# Reading a minibinder interface through its mutations

Our target was a bacterial CoA-binding domain-containing protein: MLTDRINDFLNEKELAIVGLSTDKKAFSREIEKELLALEHRVYGINPKFTKDDNYFPSVADLPPQVKSVVIMTPKEQTMQAVQDALDKDLENFWIYQGSDTPEVLDLLKSRNKNFISGRCVLMYLPSVSGIHKFHSAIHNILRIDKNKA

Our starting design was a minibinder of 78 residues: GLSLAQLGAIYDRLVAELQQTEQEEREMKAAVAAHPRRDSPEVNPAAFNRRGELDLTKFRLLKQMAATIPRIKAKAAQ

Computed backbone of the complex, before any changes:
């Protein structure tokens, strides 16, 4: 089930983000921040990074225990990013909806890799993922209160 | 503390903003699909950035709704 794959991914202790922006105010940095707040060990990958404790220019620099990656690249860069991750034997992929292409997804399927696509990680974090279940109940509470007037 | 009516107004505003953001997302997806090179996001990096902005806006709205829900439930139980 997709829900189980999402939960399994978000239970991984160590995660890489490929295509992490050098701009600390960029969207990908919000993903980094939220994953760090959930106690993940997070590694940022961008060719412009100088190698540091948690930031590397390539997935080749990742510690060998890191098996899971969020791909946040512009679409024209995603195939190379995924091929690099496959060369490093990464097993679990989250391809951000702005990054996926049919060709990349076909490659991951042909290599029997676990992947999630067409989705933003932020929408599945515990802080927000249950809201839809409560929405109709809240509307009922508010409509009943208005009608008591 | 806020009344149930005040909390409800806050929640309704957040829902309306989320619906507006989701409508903008649907319009963006439809515009991309209608373009002659409709599946060519690799030549349009502005679309990648705009998608990220919409996702961040949705996330922030959802977080505020999540923070408001328990306050509504607690007030309604009084």
């Amino acid at each position: 089930m997709l829900t189980d794959r999402i939960n399994d991914f978000l239970n991984e202790k160590e995660l890489a983000i490929v295509g992490l922006s050098t701009d600390k105010k960029a969207f990908s940095r919000e993903i980094e921040k939220e994953l760090l707040a959930l106690e993940h060990r997070v590694y940022g990958i961008n060719p412009k990074f100088t190698k540091d404790d948690n930031y590397f220019p390539s997935v080749a620099d990742l510690p060998p225990q890191v098996k899971s990656v969020v791909i946040m690249t512009p679409k024209e860069q995603t195939m190379q990013a995924v091929q690099d991750a496959l060369d490093k034997d990464l097993e679990n992929f989250w391809i951000y909806q702005g990054s996926d292409t049919p060709e990349v997804l076909d490659l991951l399927k042909s290599r029997n890799k676990n992947f999630i696509s067409g989705r933003c990680v932020l929408m599945y974090l515990p802080s927000v993922s249950g809201i839809h279940k409560f929405h109709s109940a809240i509307h009922n509470i508010l409509r009943i209160d208005k009608n008591k007037a | 503390g806020l009344s149930l009516a005040q909390l409800g107004a806050i929640y309704d505003r957040l829902v309306a903003e989320l619906q507006q953001t989701e409508q903008e997302e649907r319009e963006m997806k439809a515009a991309v699909a209608a373009h002659p090179r409709r599946d060519s996001p690799e030549v349009n990096p502005a679309a990648f950035n705009r998608r990220g902005e919409l996702d961040l806006t949705k996330f922030r709205l959802l977080k505020q709704m999540a923070a408001t829900i328990p306050r509504i439930k607690a007030k309604a139980a009084q």

The site had three parts. At its centre lay target F27, Y96, Q97, C120 and M123. To one side was a rim, target M72 to E76, and to the other a hydrophobic stretch, target V128 to L142. The binder's second helix crossed all three, with support from its first.

All structures and binding changes here came from computer prediction, and none from the bench. Each round mutated the best design so far, which we will call the parent.

## The centre and its neighbours

Round 1 combined V15I and D55R, and was predicted to be strongly affinity-reducing. In the parent, D55 nestled among target F27, Y96, C120 and M123 and hydrogen-bonded to Y96 and Q97, while V15 touched target H135. The mutant could not be placed reliably. A long, positive arginine plausibly did not fit the space of a short aspartate, although V15I may have contributed.

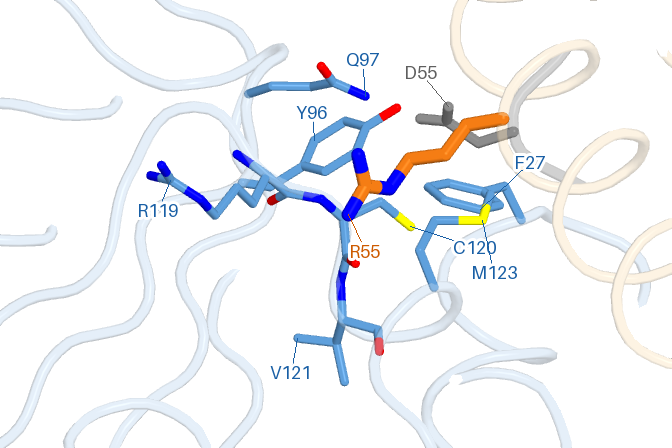
D55R laid onto the parent's pose, with the old side chain gray, the new one orange, and target residues including F27, Y96 and Q97 blue. Only one of the repeated predictions is pictured each time, with dashes for its possible hydrogen bonds; the text goes by what most predictions agree on, which may be fewer bonds.

In round 2, K29R and D55F probably left the binder holding on far less tightly, according to the model. Binder K29 had only grazed target Q97, and again no trustworthy pose emerged. Phenylalanine might seem a natural partner for the target's aromatic rings, but it is bulky and cannot make aspartate's hydrogen bonds.

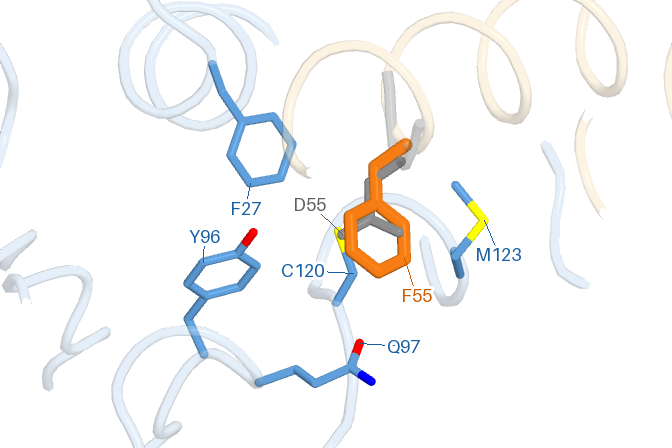
D55F beside target F27, Y96, Q97, C120 and M123.

With P41E and F48M in round 3, the design likely ranked below the parent in predicted binding. Binder position 41 had no lasting contact either way. The F48 ring had spread across target T73, P74, Y96 and G98, whereas the flexible methionine kept only P74, so lost packing was a reasonable explanation.

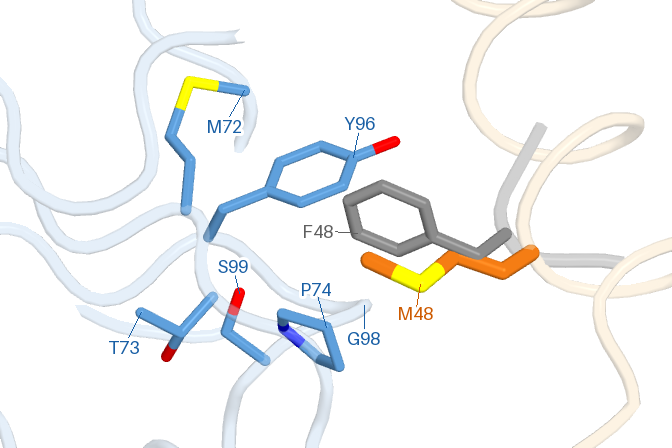
F48M near target T73, P74, Y96 and G98.

Round 4 paired R51K with D55L, and the prediction classed it as affinity-reducing. Leucine still lay against target F27, Y96 and C120, but gave up M123 and the hydrogen bonds. Binder R51 had touched target Y96, Q97 and G98, and lysine reached only G98. A new salt bridge from binder R37 to target E76 apparently did not compensate.

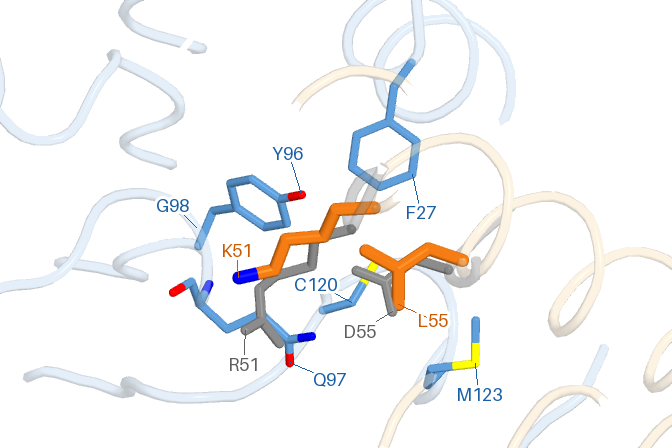
D55L and R51K among target F27, Y96, Q97 and G98.

In round 5, R51Q and L62Y probably tightened the modelled binding. Binder Q51 kept arginine's contact with target Q97 and formed a backbone hydrogen bond to Y96. Binder Y62 retained leucine's packing against target V128 and I131 and extended to M123. Either could have helped, and both passed into the new parent.

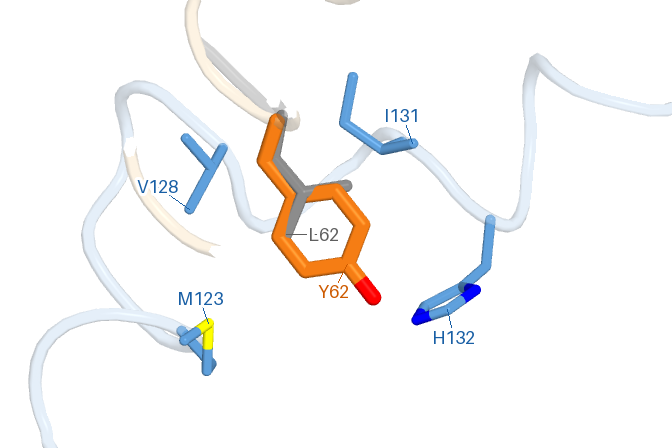
L62Y against target M123, V128 and I131.

## The hydrophobic stretch and the rim

With Y62L and K73F in round 6, the binder likely ranked above the parent in computed affinity. Restoring leucine gave up the contact with target M123, and binder D12 lost a salt bridge to target K146. But where K73 had skimmed target F134 and I138, phenylalanine settled against F134, A137, I138 and I141. Binder I69 and A76 also gained packing there. Better coverage of this greasy surface may have outweighed the losses. The new parent was the starting design plus R51Q and K73F.

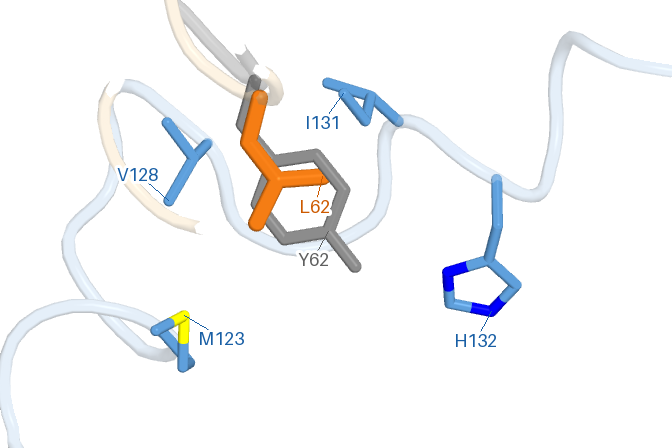
Y62L beside target M123, V128 and I131.

Round 7 brought D12Q and F48I, a pair predicted to reduce affinity. Binder F48 had covered target M72, T73, P74, Y96 and G98, but isoleucine touched only K75. Binder position 12 went from brushing target H139 to resting against L142. The rim showed the larger change in contacts, but neither mutation was tested alone.

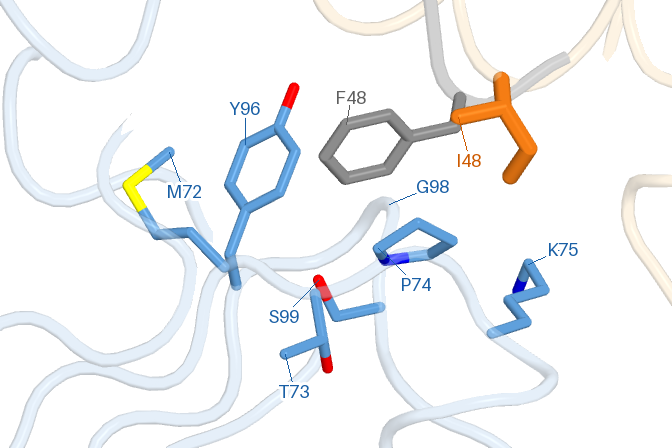
F48I near target P74, K75, Y96 and G98.

In round 8, Q51V and F59L probably weakened the predicted binding a great deal. Binder F59 had lain against target E30, E34, L122, L125 and V128, and Q51 against target Y96 and Q97. The mutant had no dependable pose to inspect. A smaller side chain may have underfilled the site of F59, and valine is also a poor helix former.

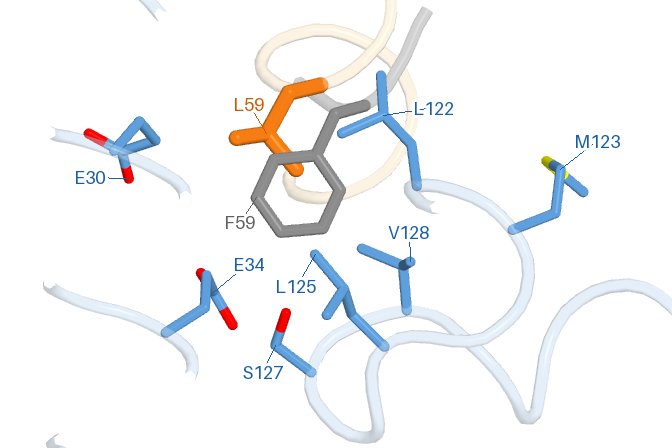
F59L among target E34, L122, L125 and V128.

With L4I and E25R in round 9, the design likely fell far below the parent as a predicted binder. Isoleucine kept target I141 and D145 but lost L142, while binder position 25 stayed at the fringe of target Q97. Binder K29 lost its hydrogen bond to Q97, and Q51 its packing there, suggesting that the disturbance reached the centre.

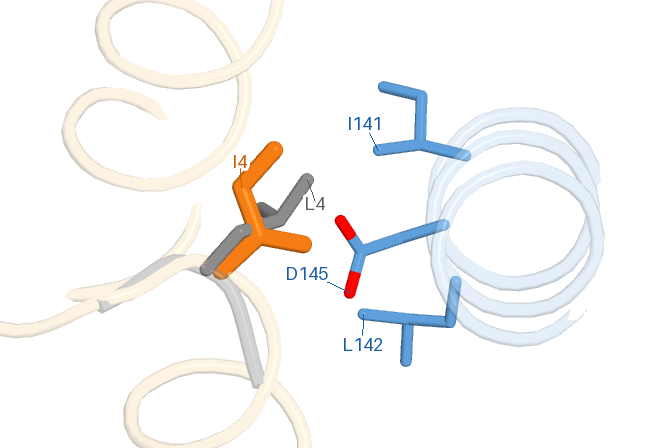
L4I beside target I141, L142 and D145.

Round 10 combined D12Q, F48I and Q51L, and was computed to be affinity-reducing. As in round 7, binder Q12 met target L142, and I48 traded the ring's broad footprint for target K75. Binder L51 stayed against target Q97 but lacked the backbone hydrogen bond to Y96. Adding leucine did not rescue the earlier pair.

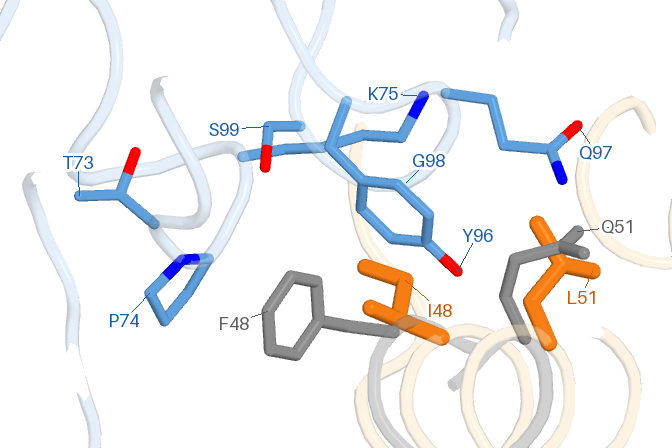
F48I and Q51L near target K75, Y96 and Q97.

In round 11, L4D and L56V probably loosened the modelled binding. Binder L4 had leaned on target I141, L142 and D145, whereas aspartate scarcely reached L142. A negative charge seemed ill suited to those hydrophobic and acidic neighbours. Binder V56 kept target F27 but lost E30, which formed a salt bridge with binder R60 instead.

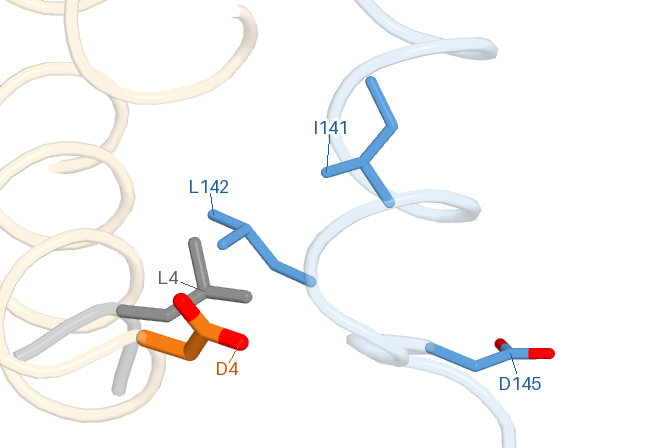
L4D beside target I141, L142 and D145.

## Polar contacts and the flanks

With D55N and F59R in round 12, predicted binding likely ranked far below the parent's. The model found no convincing placement. Asparagine kept the shape of D55 but removed its charge, while arginine brought a charge to where F59 had met target L122, L125 and V128. Either change could have unsettled the interface.

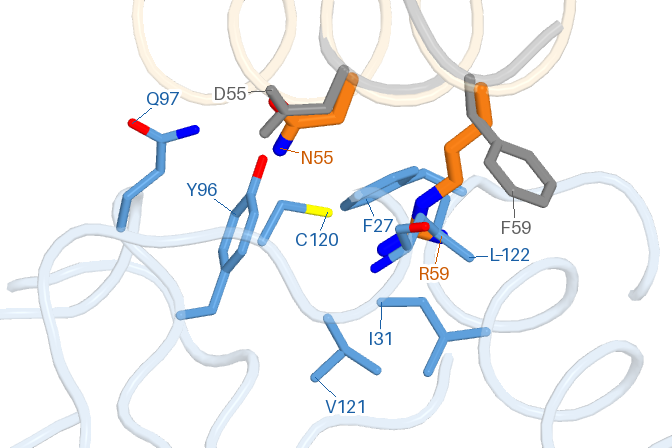
F59R and D55N laid onto the parent's pose, near target F27, Y96, Q97 and L122.

Round 13 introduced D12E, E25Y and A76V, together predicted to be affinity-reducing. The longer E12 reached target L142 and formed a salt bridge with K146. Binder Y25 remained marginal at target Q97, and V76 touched target I141 as alanine had. Meanwhile binder L4 lost target L142, and K29 lost its hydrogen bond to target Q97. The new contacts may have come at the expense of better ones.

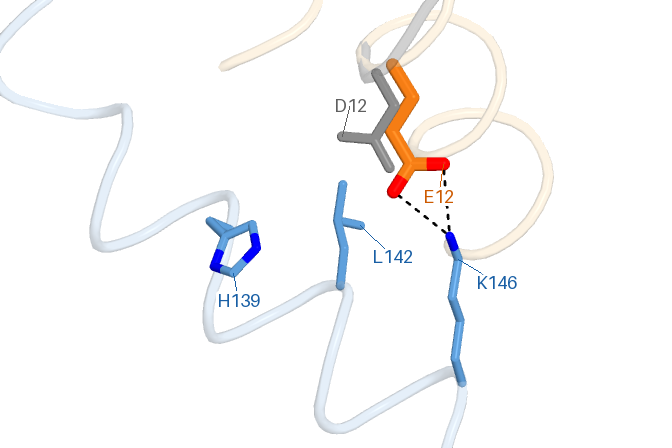
D12E near target H139, L142 and K146.

In round 14, P45E, F73K and A76L probably left the computed binding about as tight as before, and the parent stayed. Lysine kept only target F134 from the ring's patch, L76 still touched target I141, and binder position 45 remained barely engaged with the rim. Perhaps the larger leucine offset the lost ring, but the contacts did not settle this.

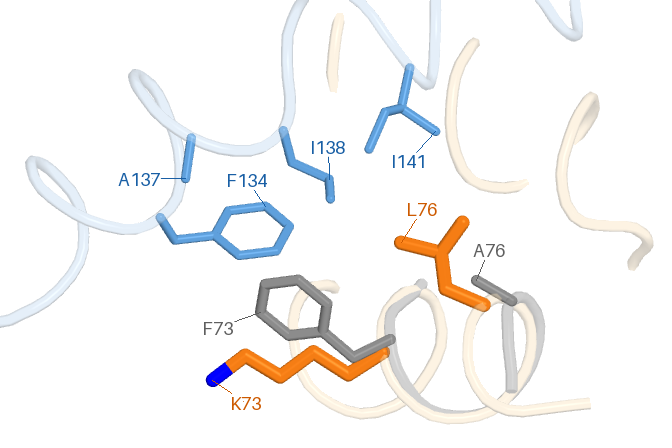
F73K and A76L along target F134, A137, I138 and I141.

With E25S and K58E in round 15, the binder likely ranked far below the parent in expected affinity. Binder E58 kept lysine's packing against target M123 and even added a salt bridge to R119, while S25 lost glutamate's slight touch on target Q97. These contacts did not explain so large a drop.

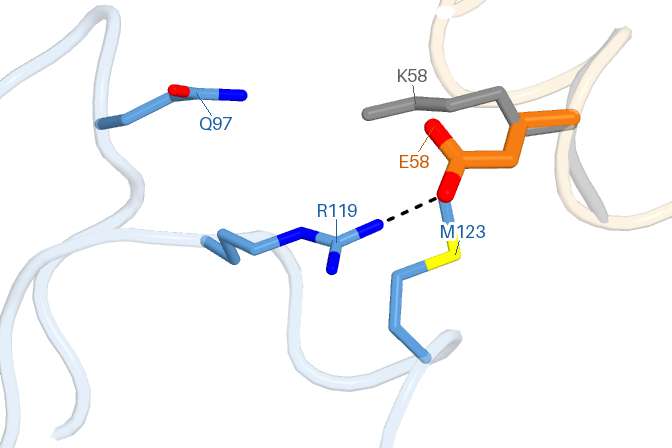
K58E beside target Q97, R119 and M123.

Round 16 paired Y11Q with K58R, and the model classed it as affinity-reducing. Binder Y11 had hydrogen-bonded to target H135 and rested against H135 and I138, but glutamine held no stable contact. Binder R58 touched target M123 as lysine had, although D55 lost its own contact there. The missing tyrosine ring was the more obvious suspect, though not a proven one.

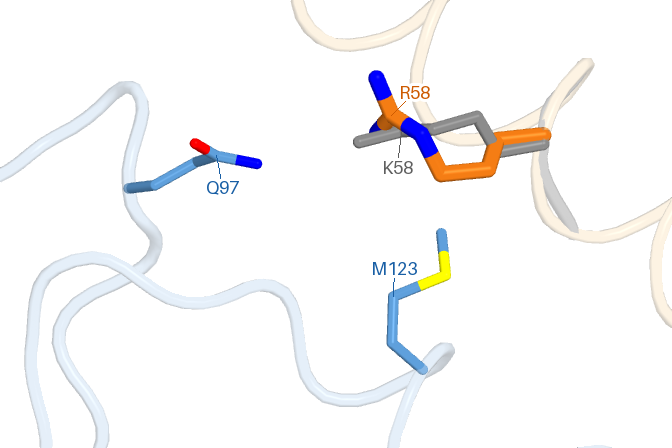
K58R beside target Q97 and M123.

## Around target P74 and E76

In round 17, P45R, F48I and Q51L probably strengthened the predicted binding. Where proline had hardly reached target E76, arginine formed a salt bridge with it and lay against P74. Binder P41 also met target E76. This time I48 kept target Y96 and G98, and L51 kept both the backbone hydrogen bond to target Y96 and the packing against Q97.

Compare round 10, where the same two mutations came with D12Q instead of P45R. Their fit evidently depended on the rest of the sequence. All three were carried into the new parent.

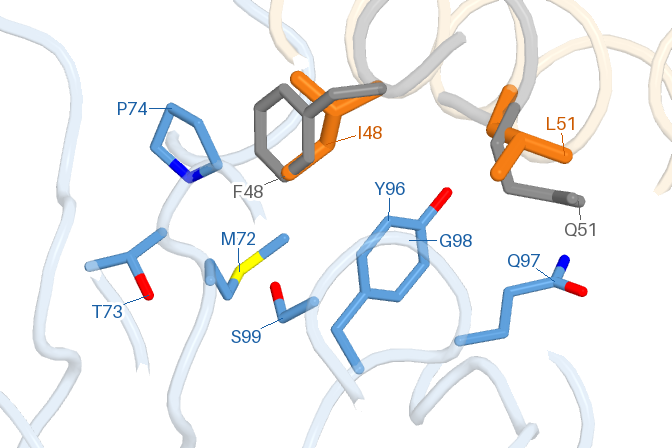
F48I and Q51L near target P74, Y96, Q97 and G98.

With N44E and F59L in round 18, the design likely dropped far below the parent in modelled affinity. Binder N44 had touched target K75 and hydrogen-bonded to E76, and glutamate replaced this with a salt bridge to K75. Leucine kept target E34, L122 and V128 but lost L125. Binder P41, R45 and I48 also lost packing. Both rounds containing F59L thus fared very badly, though it never came alone.

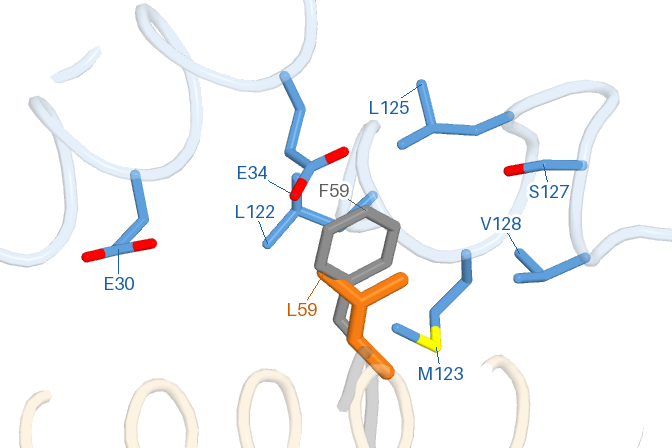
F59L among target E34, L122, L125 and V128.

Round 19 combined V15N and R45L, and was predicted to be roughly affinity-neutral, so the parent was kept. Asparagine retained only a trace of valine's contact with target H135. Leucine lost the salt bridge to target E76 and barely reached P74. That cautioned against crediting the salt bridge alone for round 17.

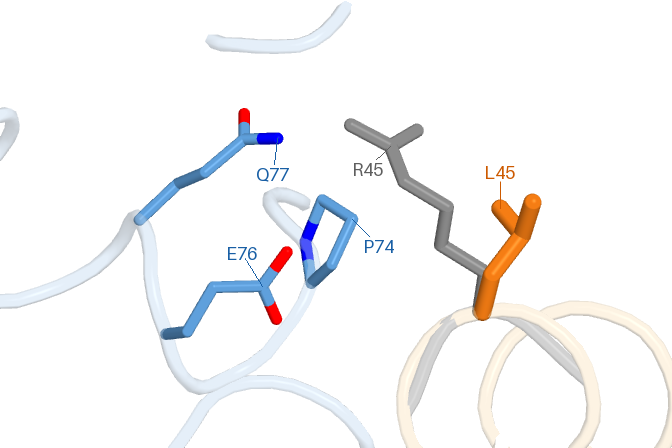
R45L near target P74, E76 and Q77.

## The whole interface

The best design came from round 17, carried P45R, F48I, R51L and K73F relative to the start, and ranked far above it in predicted binding: GLSLAQLGAIYDRLVAELQQTEQEEREMKAAVAAHPRRDSPEVNRAAINRLGELDLTKFRLLKQMAATIPRIFAKAAQ

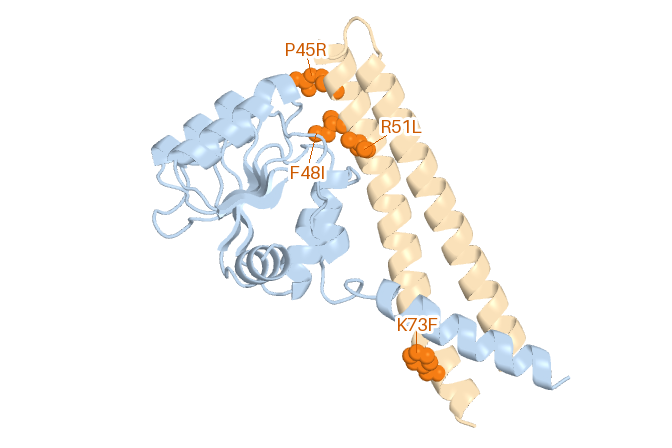
The final complex, with the target pale blue, the binder pale orange, and side chains that differ from the start as orange spheres.

So what did this target want? At the centre, the predictions favored a short, hydrogen-bonding aspartate at binder position 55, facing target Y96 and Q97, and a phenylalanine at 59 against target L122, L125 and V128. Every design that replaced either ranked lower, though always with another mutation present.

Along the hydrophobic stretch, they favored binder L4, Y11 and L62, with F73 in the best design but replaceable in one combination. Toward the rim, they favored hydrophobic side chains at binder 48 and 51 when these stayed against target Y96, Q97 and G98. Positions 15 and 45 appeared more forgiving.

The predictions argued against bulk or lost hydrogen bonding at binder 55, a smaller or charged residue at 59, and an acid at 4, and they suggested leaving E25 and K58 alone. Nor did they favor collecting salt bridges for their own sake, since several designs gained one and still ranked below their parent.